The target is an ABC transporter family protein from Pseudomonadota.

Target sequence: MQVSAELPLRANLSVLENIALVPQYRDNAPTRQAQEQAWGLLDRLGQTGCADLRDPDLDSEQRFVAKLLRAVIGRPSIIVIERPGLLLPDQPYPDFLAECLAKLKDEINTLWIVDYRWNAPLYPPT

Starting nanobody, numbered sequentially along the chain: EVQLVESGGGLVQAGGSLRLSCVASGIAIEKNYIAWYRQPPGNERDWVATIHGNILYFADSVKGRFTVSRDNAKNTLYLQMNSLEPEDTATYYCWDNKTDIWGQGTLVTVSS

Backbone model:
Amino acid sequence: MQVSAELPLRANLSVLENIALVPQYRDNAPTRQAQEQAWGLLDRLGQTGCADLRDPDLDSEQRFVAKLLRAVIGRPSIIVIERPGLLLPDQPYPDFLAECLAKLKDEINTLWIVDYRWNAPLYPPT
Amino acid sequence: EVQLVESGGGLVQAGGSLRLSCVASGIAIEKNYIAWYRQPPGNERDWVATIHGNILYFADSVKGRFTVSRDNAKNTLYLQMNSLEPEDTATYYCWDNKTDIWGQGTLVTVSS
């Protein structure tokens, strides 16, 4: 499951609806159950404030969270995050990324982070 | 004393595969930030991949071709290299972030 700038959110759906669509489609989950699951993940990240927003109204952090949780809710064996700096251009993205991943650690089996080779120093703990 | 010893390098044709090993002693690699770097002939050392817990980091240039894995019982880190290209020719090193210790390196040569 990929998290990248090249995989847009569905602009006619809210953040909550984008995330909840995955269990509705894949698991045939009832809408209420799927939205409760999606809300729970947003709540774990402290990001429920954007649940009703649509893509054009999101800032970069909100858009990243929506894309990340769309991948996480599907519980794939591997999640791939490509060039997180493209998704989080206006901040020190390793810190925000690390914060999100820490809050989701029990929801992720294996995570691949693909980045430019010169960004390697950004990832070790300080 | 902390040591990292790489092995598994050799000559391989383009399109081939090779698996490198990094055996650690004096540290347990299970929780450490452990990385593979490579130094092409006449060039600077360059980051390839890192493992930390269940998170794998990859340089964009090796995406989809290389992967890392760990065997905690053998205290060993692996670099699986597939679809090798001549540009992958380098001495490959493993590095432990916590101790800042490097291995001696293992040479990989990819012929066209």
């Amino acid at each position: 499951m990929q998290v990248s700038a090249e995989l847009p959110l569905r602009a006619n759906l809210s953040v909550l609806e984008n995330i909840a669509l995955v269990p509705q489609y894949r698991d045939n989950a009832p809408t209420r159950q799927a939205q409760e699951q999606a809300w729970g993940l947003l709540d774990r990240l402290g990001q429920t404030g954007c649940a009703d927003l649509r893509d054009p109204d999101l800032d970069s952090e909100q858009r990243f969270v929506a894309k990340l949780l769309r991948a996480v809710i599907g519980r794939p064996s591997i999640i791939v995050i490509e060039r997180p700096g493209l998704l989080l251009p206006d901040q020190p993205y390793p810190d925000f990324l690390a914060e999100c991943l820490a809050k989701l650690k029990d929801e992720i089996n294996t995570l691949w982070i693909v980045d430019y080779r010169w960004n390697a120093p950004l990832y070790p703990p300080t | 004393e902390v040591q990292l010893v790489e092995s598994g390098g050799g000559l391989v044709q383009a399109g081939g595969s090779l698996r490198l090993s990094c055996v650690a002693s004096g540290i347990a690699i299970e929780k450490n930030y452990i990385a593979w770097y490579r130094q092409p002939p006449g060039n600077e050392r360059d980051w390839v991949a890192t493992i930390h817990g269940n998170i794998l980091y990859f340089a964009d240039s090796v995406k989809g071709r290389f992967t890392v894995s760990r065997d905690n019982a053998k205290n060993t880190l692996y670099l699986q290299m597939n679809s090798l290209e001549p540009e992958d020719t380098a001495t490959y090193y493993c590095w432990d972030n916590k101790t800042d210790i490097w291995g001696q390196g293992t040479l990989v040569t990819v012929s066209s």

All structures and binding effects described here come from computation, and none has been measured in a laboratory.

Problem: In the binder's CDR2, Tyr57 rests against target Ile113 and Tyr123. Phe58 touches target Trp112 and forms backbone hydrogen bonds with Ile113 and Asp115. What do Y57F and F58S do together?

Solution: The modelled interface deteriorates sharply, and no reliable binding pose emerges. One replacement removes a hydroxyl and the other an entire ring, so either could be responsible.

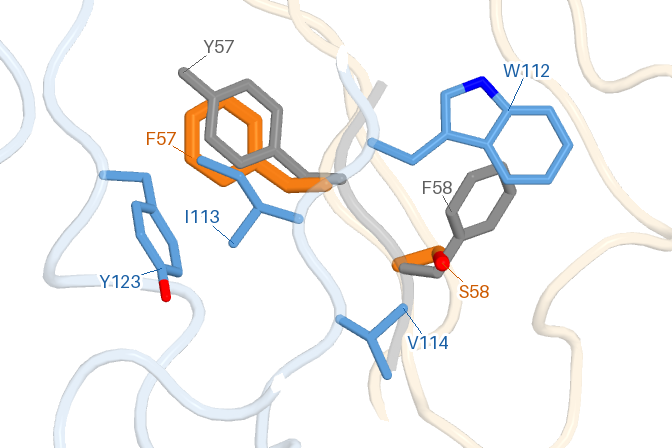
Y57F and F58S near target Trp112, Ile113, Val114 and Tyr123, with old side chains in gray, new ones in orange and target residues in blue. In every panel, a dashed line is a polar contact in that particular model; only those that persist from model to model count as bonds in the text.

Problem: Tyr33, in CDR1, lies against target Tyr123, Pro124 and Pro125. Leu56, in CDR2, pairs its backbone with target Leu111 and Ile113 and leans on Trp112. How does the design respond to Y33E with L56V?

Solution: It is far inferior by the score, with no dependable pose. A charge beside the target's prolines may be unwelcome, or valine may be too short, but the two effects cannot be separated.

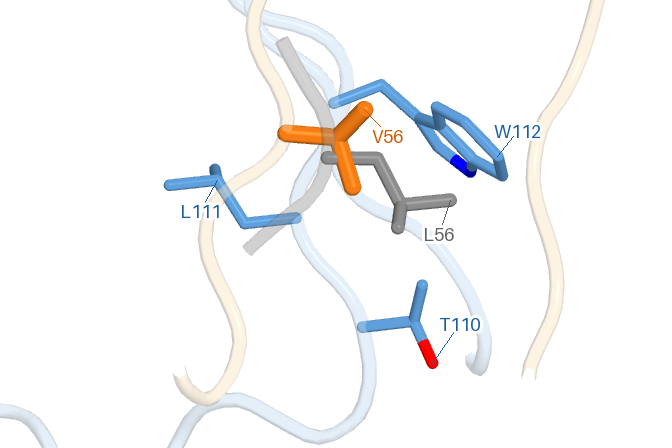
L56V beside target Thr110, Leu111 and Trp112.

Problem: Asn54, in CDR2, hydrogen-bonds to the backbone of target Ile108 and Asn109, and its own backbone pairs with Leu111. What happens with N54Y and F58G, which removes the ring touching target Trp112?

Solution: The modelled interface deteriorates, and the binder's placement becomes uncertain. Tyrosine may not reproduce asparagine's hydrogen bonds, while flexible glycine could loosen the backbone pairing.

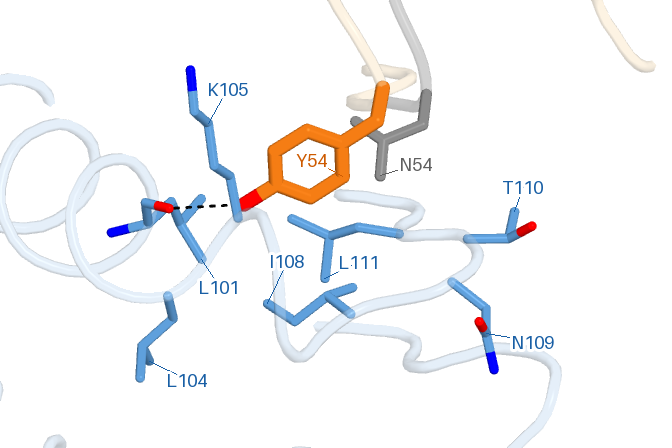
N54Y among target Leu101, Lys105, Ile108, Asn109 and Leu111.

Problem: Ala59, in CDR2, touches target Arg117. How does A59Y fare alongside Y57L, which replaces the ring lying against target Ile113 and Tyr123?

Solution: By the score, this pair is much inferior, and it yields no trustworthy pose. Crowding near Arg117 and the loss of aromatic packing are both plausible causes.

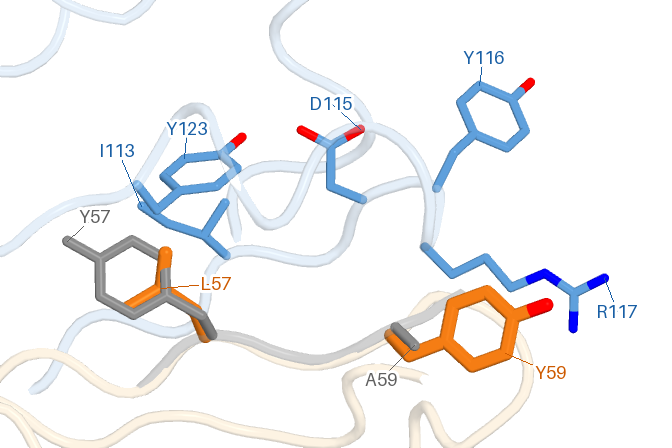
A59Y and Y57L near target Ile113, Asp115, Tyr116, Arg117 and Tyr123.

Problem: Ile55, in CDR2, nestles against target Leu111 and Ile113, next to the hydrogen-bonding Asn54. What follows from N54V and I55W?

Solution: A large deterioration follows, and the modelled complex has no convincing arrangement. Valine's side chain cannot form hydrogen bonds, and tryptophan may be too bulky for the space isoleucine fills.

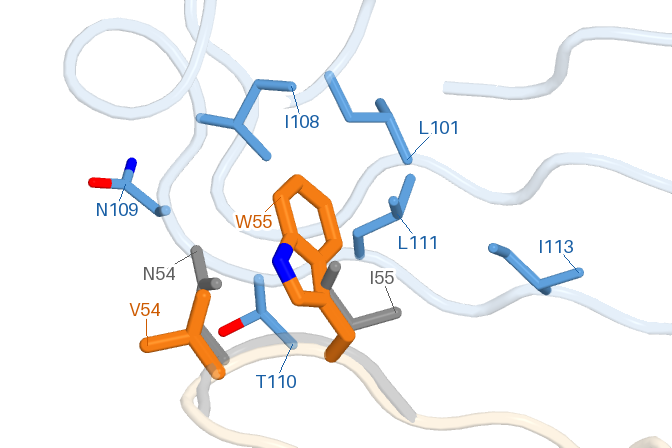
N54V and I55W, laid onto the earlier design's pose, near target Leu101, Ile108, Asn109, Leu111 and Ile113.

Problem: Asn97, in CDR3, contacts target Pro124, and Phe58 has its ring against target Trp112. What is the effect of F58L with N97T?

Solution: The modelled interface improves, and this design becomes the current lead, carrying both replacements forward. Leu58 keeps the backbone bonds to Ile113 and Asp115 but loses the Trp112 contact, and Thr97 only grazes Pro124. These contacts do not explain the gain, and neither replacement can take the credit alone. Position 58 evidently can do without a ring.

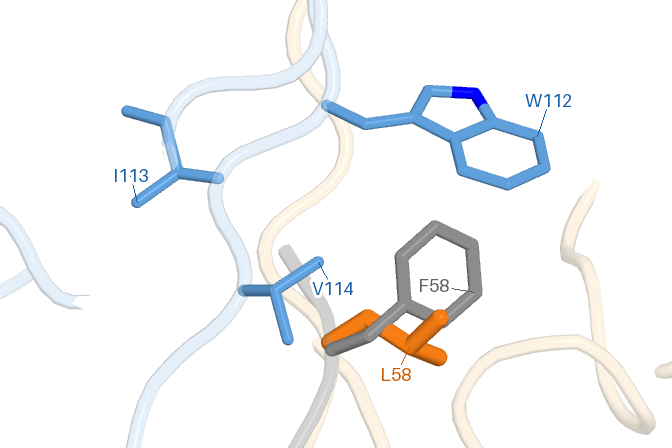
F58L beside target Trp112, Ile113 and Val114.

Problem: In the current lead, Tyr33 covers target Tyr123 through Pro125, and Ile55 meets target Leu111 and Ile113. Where do Y33H and I55S take the design?

Solution: The result is far inferior by the score, with no reliable pose. Both replacements put smaller, more polar side chains against largely nonpolar surfaces, and either might cause the loss.

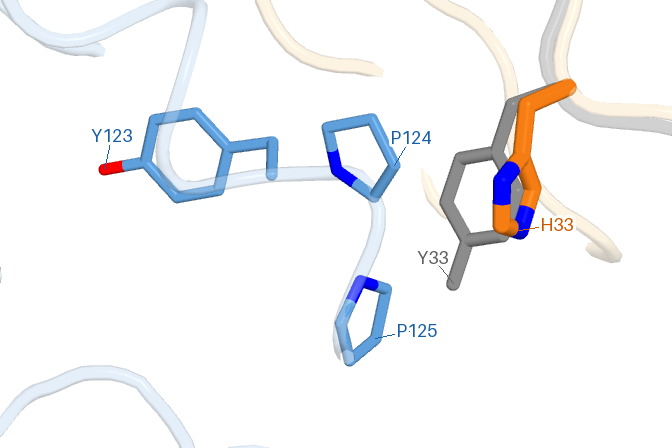
Y33H, laid onto the earlier design's pose, beside target Tyr123, Pro124 and Pro125.

Problem: Tyr33 and Tyr57 both touch target Tyr123, with Tyr33 also reaching the prolines and Tyr57 reaching Ile113. What comes of Y33L and Y57V?

Solution: The modelled interface deteriorates severely, leaving the pose unresolved. Both new side chains are hydrophobic, which suggests that this property alone is not enough at one or both positions.

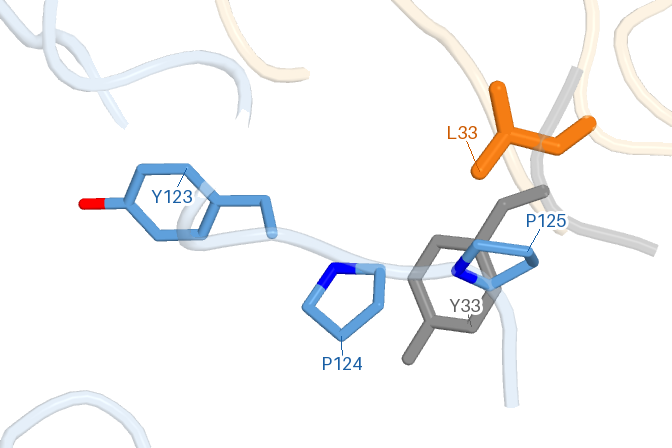
Y33L beside target Tyr123, Pro124 and Pro125.

Problem: What does Y33A do by itself, trimming the side chain that lies against target Tyr123, Pro124 and Pro125 to a methyl group?

Solution: The modelled interface improves greatly, and the current lead now includes Y33A. Ala33 touches only Pro124, but the binder's His52 and Tyr57 now reach that proline too. A likely reading is that the small side chain lets the target's tail settle against these CDR2 residues. The earlier replacements here were all larger than alanine, though each came with a second change.

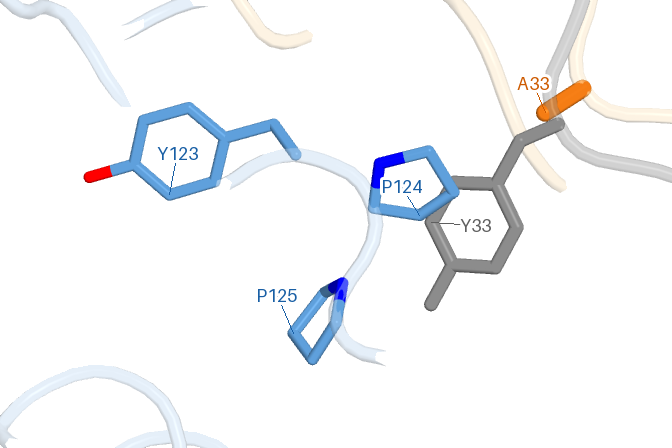
Y33A beside target Tyr123, Pro124 and Pro125.

Problem: Leu56 pairs with the backbone of target Leu111 and Ile113 and rests on Trp112. How does L56V perform alone in this round?

Solution: It is inferior to the current lead by the score. Val56 keeps the same partners, and the binder's Leu58 gains contact with Trp112, so no lost contact explains the drop. Leucine's shape may simply fit the tryptophan more closely.

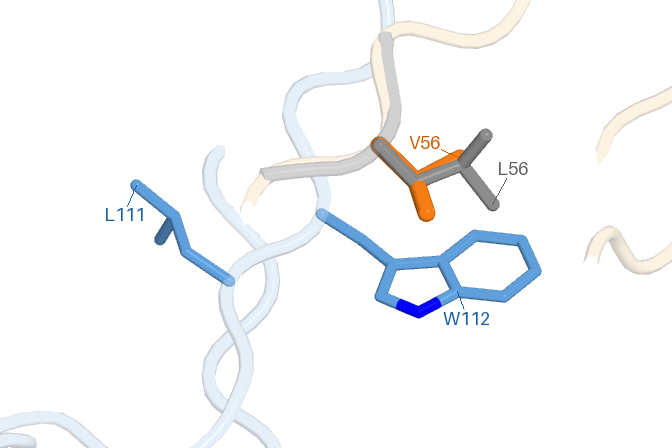
L56V beside target Leu111 and Trp112.

Problem: What if L56R puts a long, charged side chain where leucine meets target Trp112?

Solution: The modelled interface deteriorates markedly. Arg56 retains the backbone pairing and the Trp112 contact, and the binder's Leu58 and framework Val68 now touch that ring as well. Arginine gains no salt bridge, so its charge may be poorly accommodated in this nonpolar spot.

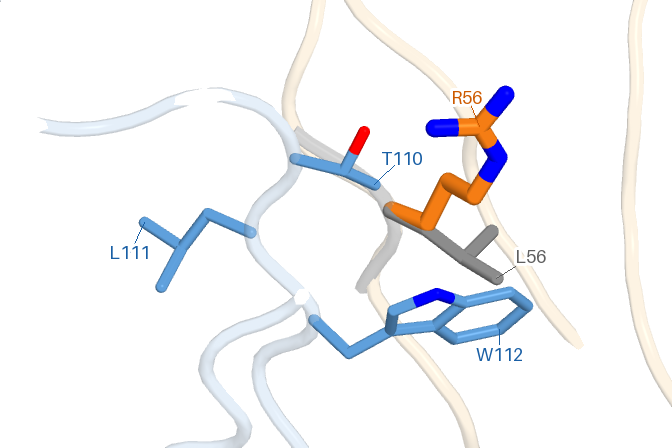
L56R beside target Thr110, Leu111 and Trp112.

Problem: In the current lead, Asn54 hydrogen-bonds to the backbone of target Asn109 and Leu111, and Leu58 to that of Ile113 and Asp115. What do N54Y and L58Y bring?

Solution: The pair is inferior by the score. Tyr54 trades the Asn109 bond for one to the backbone of target Leu101 and lies against Lys105, Ile108 and Leu111. Tyr58 reaches Trp112, and both positions keep their backbone pairing. The added contacts do not account for the decline, though the lost Asn109 bond may contribute.

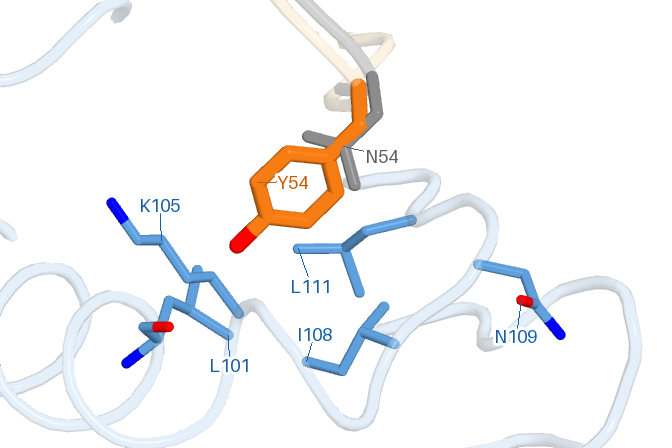
N54Y among target Leu101, Lys105, Ile108, Asn109 and Leu111.

Problem: Ile55 sits against target Leu111 and Ile113. What does I55S do without a second replacement?

Solution: The modelled interface deteriorates steeply, and no credible pose remains. Small, polar serine probably leaves these hydrophobic side chains uncovered. This replacement could by itself explain the outcome of its earlier pairing with Y33H.

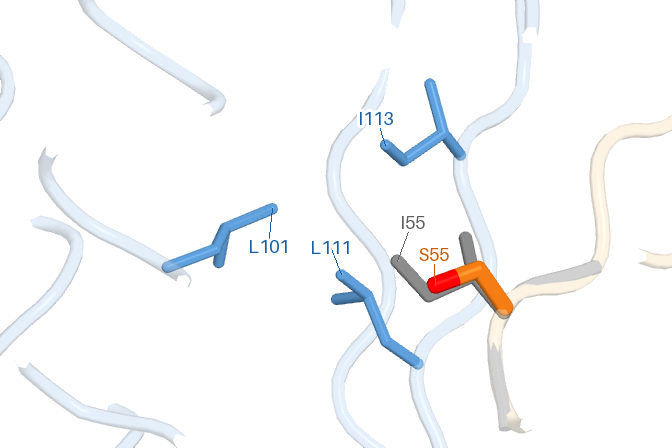
I55S, laid onto the earlier design's pose, near target Leu101, Leu111 and Ile113.

Problem: Leu56 leans on target Trp112, while Tyr57 now spans target Ile113, Tyr123, Pro124 and Pro125. How do L56I and Y57F compare with the current lead?

Solution: They are far inferior by the score, and the binder has no dependable placement. Both changes look conservative. However, isoleucine branches close to the backbone, as valine does, and phenylalanine lacks tyrosine's hydroxyl. Which difference matters remains open.

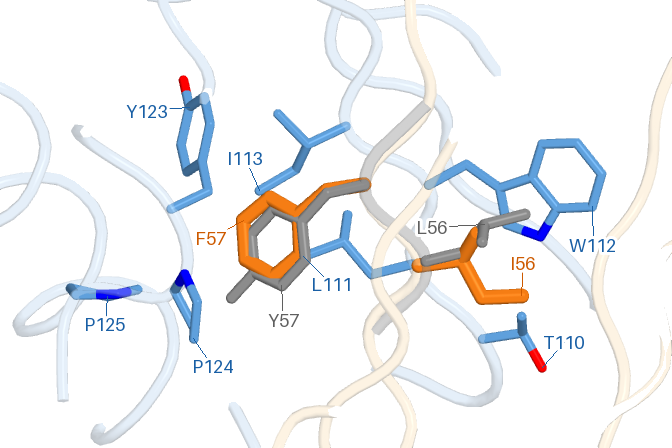
L56I and Y57F near target Leu111, Trp112, Ile113, Tyr123, Pro124 and Pro125.

Problem: Ile55 contacts target Leu111 and Ile113, and Leu56 contacts Trp112 on the other face of that strand. What results from I55L and L56Y?

Solution: The modelled interface deteriorates by a wide margin. Leu55 keeps Leu111 but loses Ile113. Tyr56 preserves the backbone pairing and spreads over Thr110, Leu111 and Trp112, while the binder's Leu58 and Val68 also meet Trp112. The lost Ile113 contact or the bulk of the new ring may outweigh these additions.

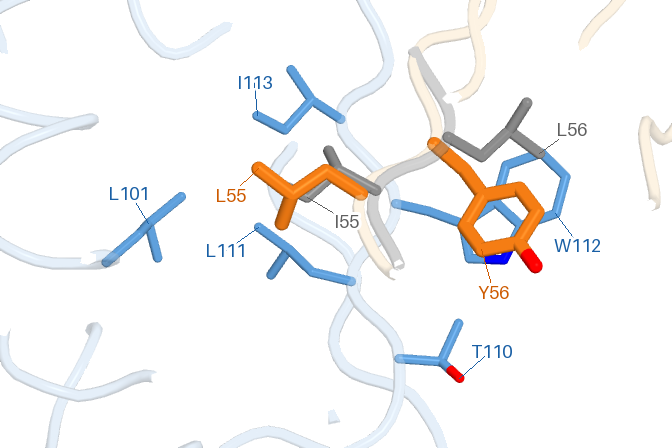
I55L and L56Y near target Leu101, Thr110, Leu111, Trp112 and Ile113.

Problem: Tyr57 lies between target Ile113 and the stretch from Tyr123 to Pro125. What is the effect of Y57L alone?

Solution: By the score it is greatly inferior, and no reliable pose is found. Leucine probably cannot span the surface that tyrosine covers. Phenylalanine also fared poorly here, but only in pairs, so the hydroxyl's role is unsettled.

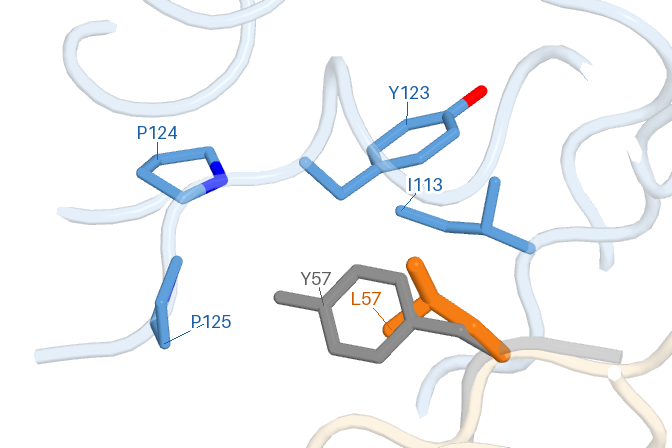
Y57L beside target Ile113, Tyr123, Pro124 and Pro125.

The best design overall carries Y33A, F58L and N97T. It is far superior to the starting nanobody by the score, and its interface is predicted with confidence.

Final sequence: EVQLVESGGGLVQAGGSLRLSCVASGIAIEKNAIAWYRQPPGNERDWVATIHGNILYLADSVKGRFTVSRDNAKNTLYLQMNSLEPEDTATYYCWDTKTDIWGQGTLVTVSS

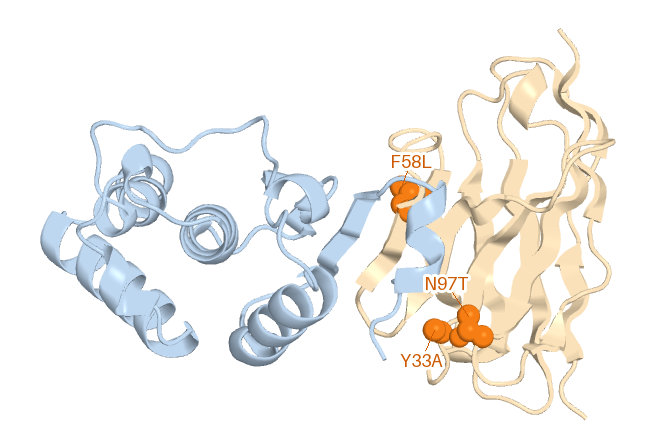
The whole final complex, with the target in pale blue, the binder in pale orange and the side chains that differ from the start as orange spheres.

For this target, the predictions favor a binder that runs alongside the strand from Leu111 to Asp115, pairing with its backbone through binder positions 54, 56, 58 and 60. They favor isoleucine at 55 against target Leu111 and Ile113, leucine at 56 against Trp112, and tyrosine at 57 reaching from Ile113 to the tail. Asparagine at 54 and leucine at 58 complete this segment, although their support comes only from paired replacements. At position 33, they favor a small alanine, which appears to let binder His52 and Tyr57 meet target Pro124.

The framework contributes too, though no round tests it. Binder Asp46, Asp60 and Lys63 form predicted salt bridges with target Arg117, Arg83 and Glu82, respectively, while binder Trp47 rests against Arg117 and Ala120.

The predictions disfavor a small polar residue at 55, a shorter or positively charged one at 56, and an aliphatic one at 57. They also argue against adding bulk just to gain contacts, since several variants touch more of the target yet have inferior modelled interfaces.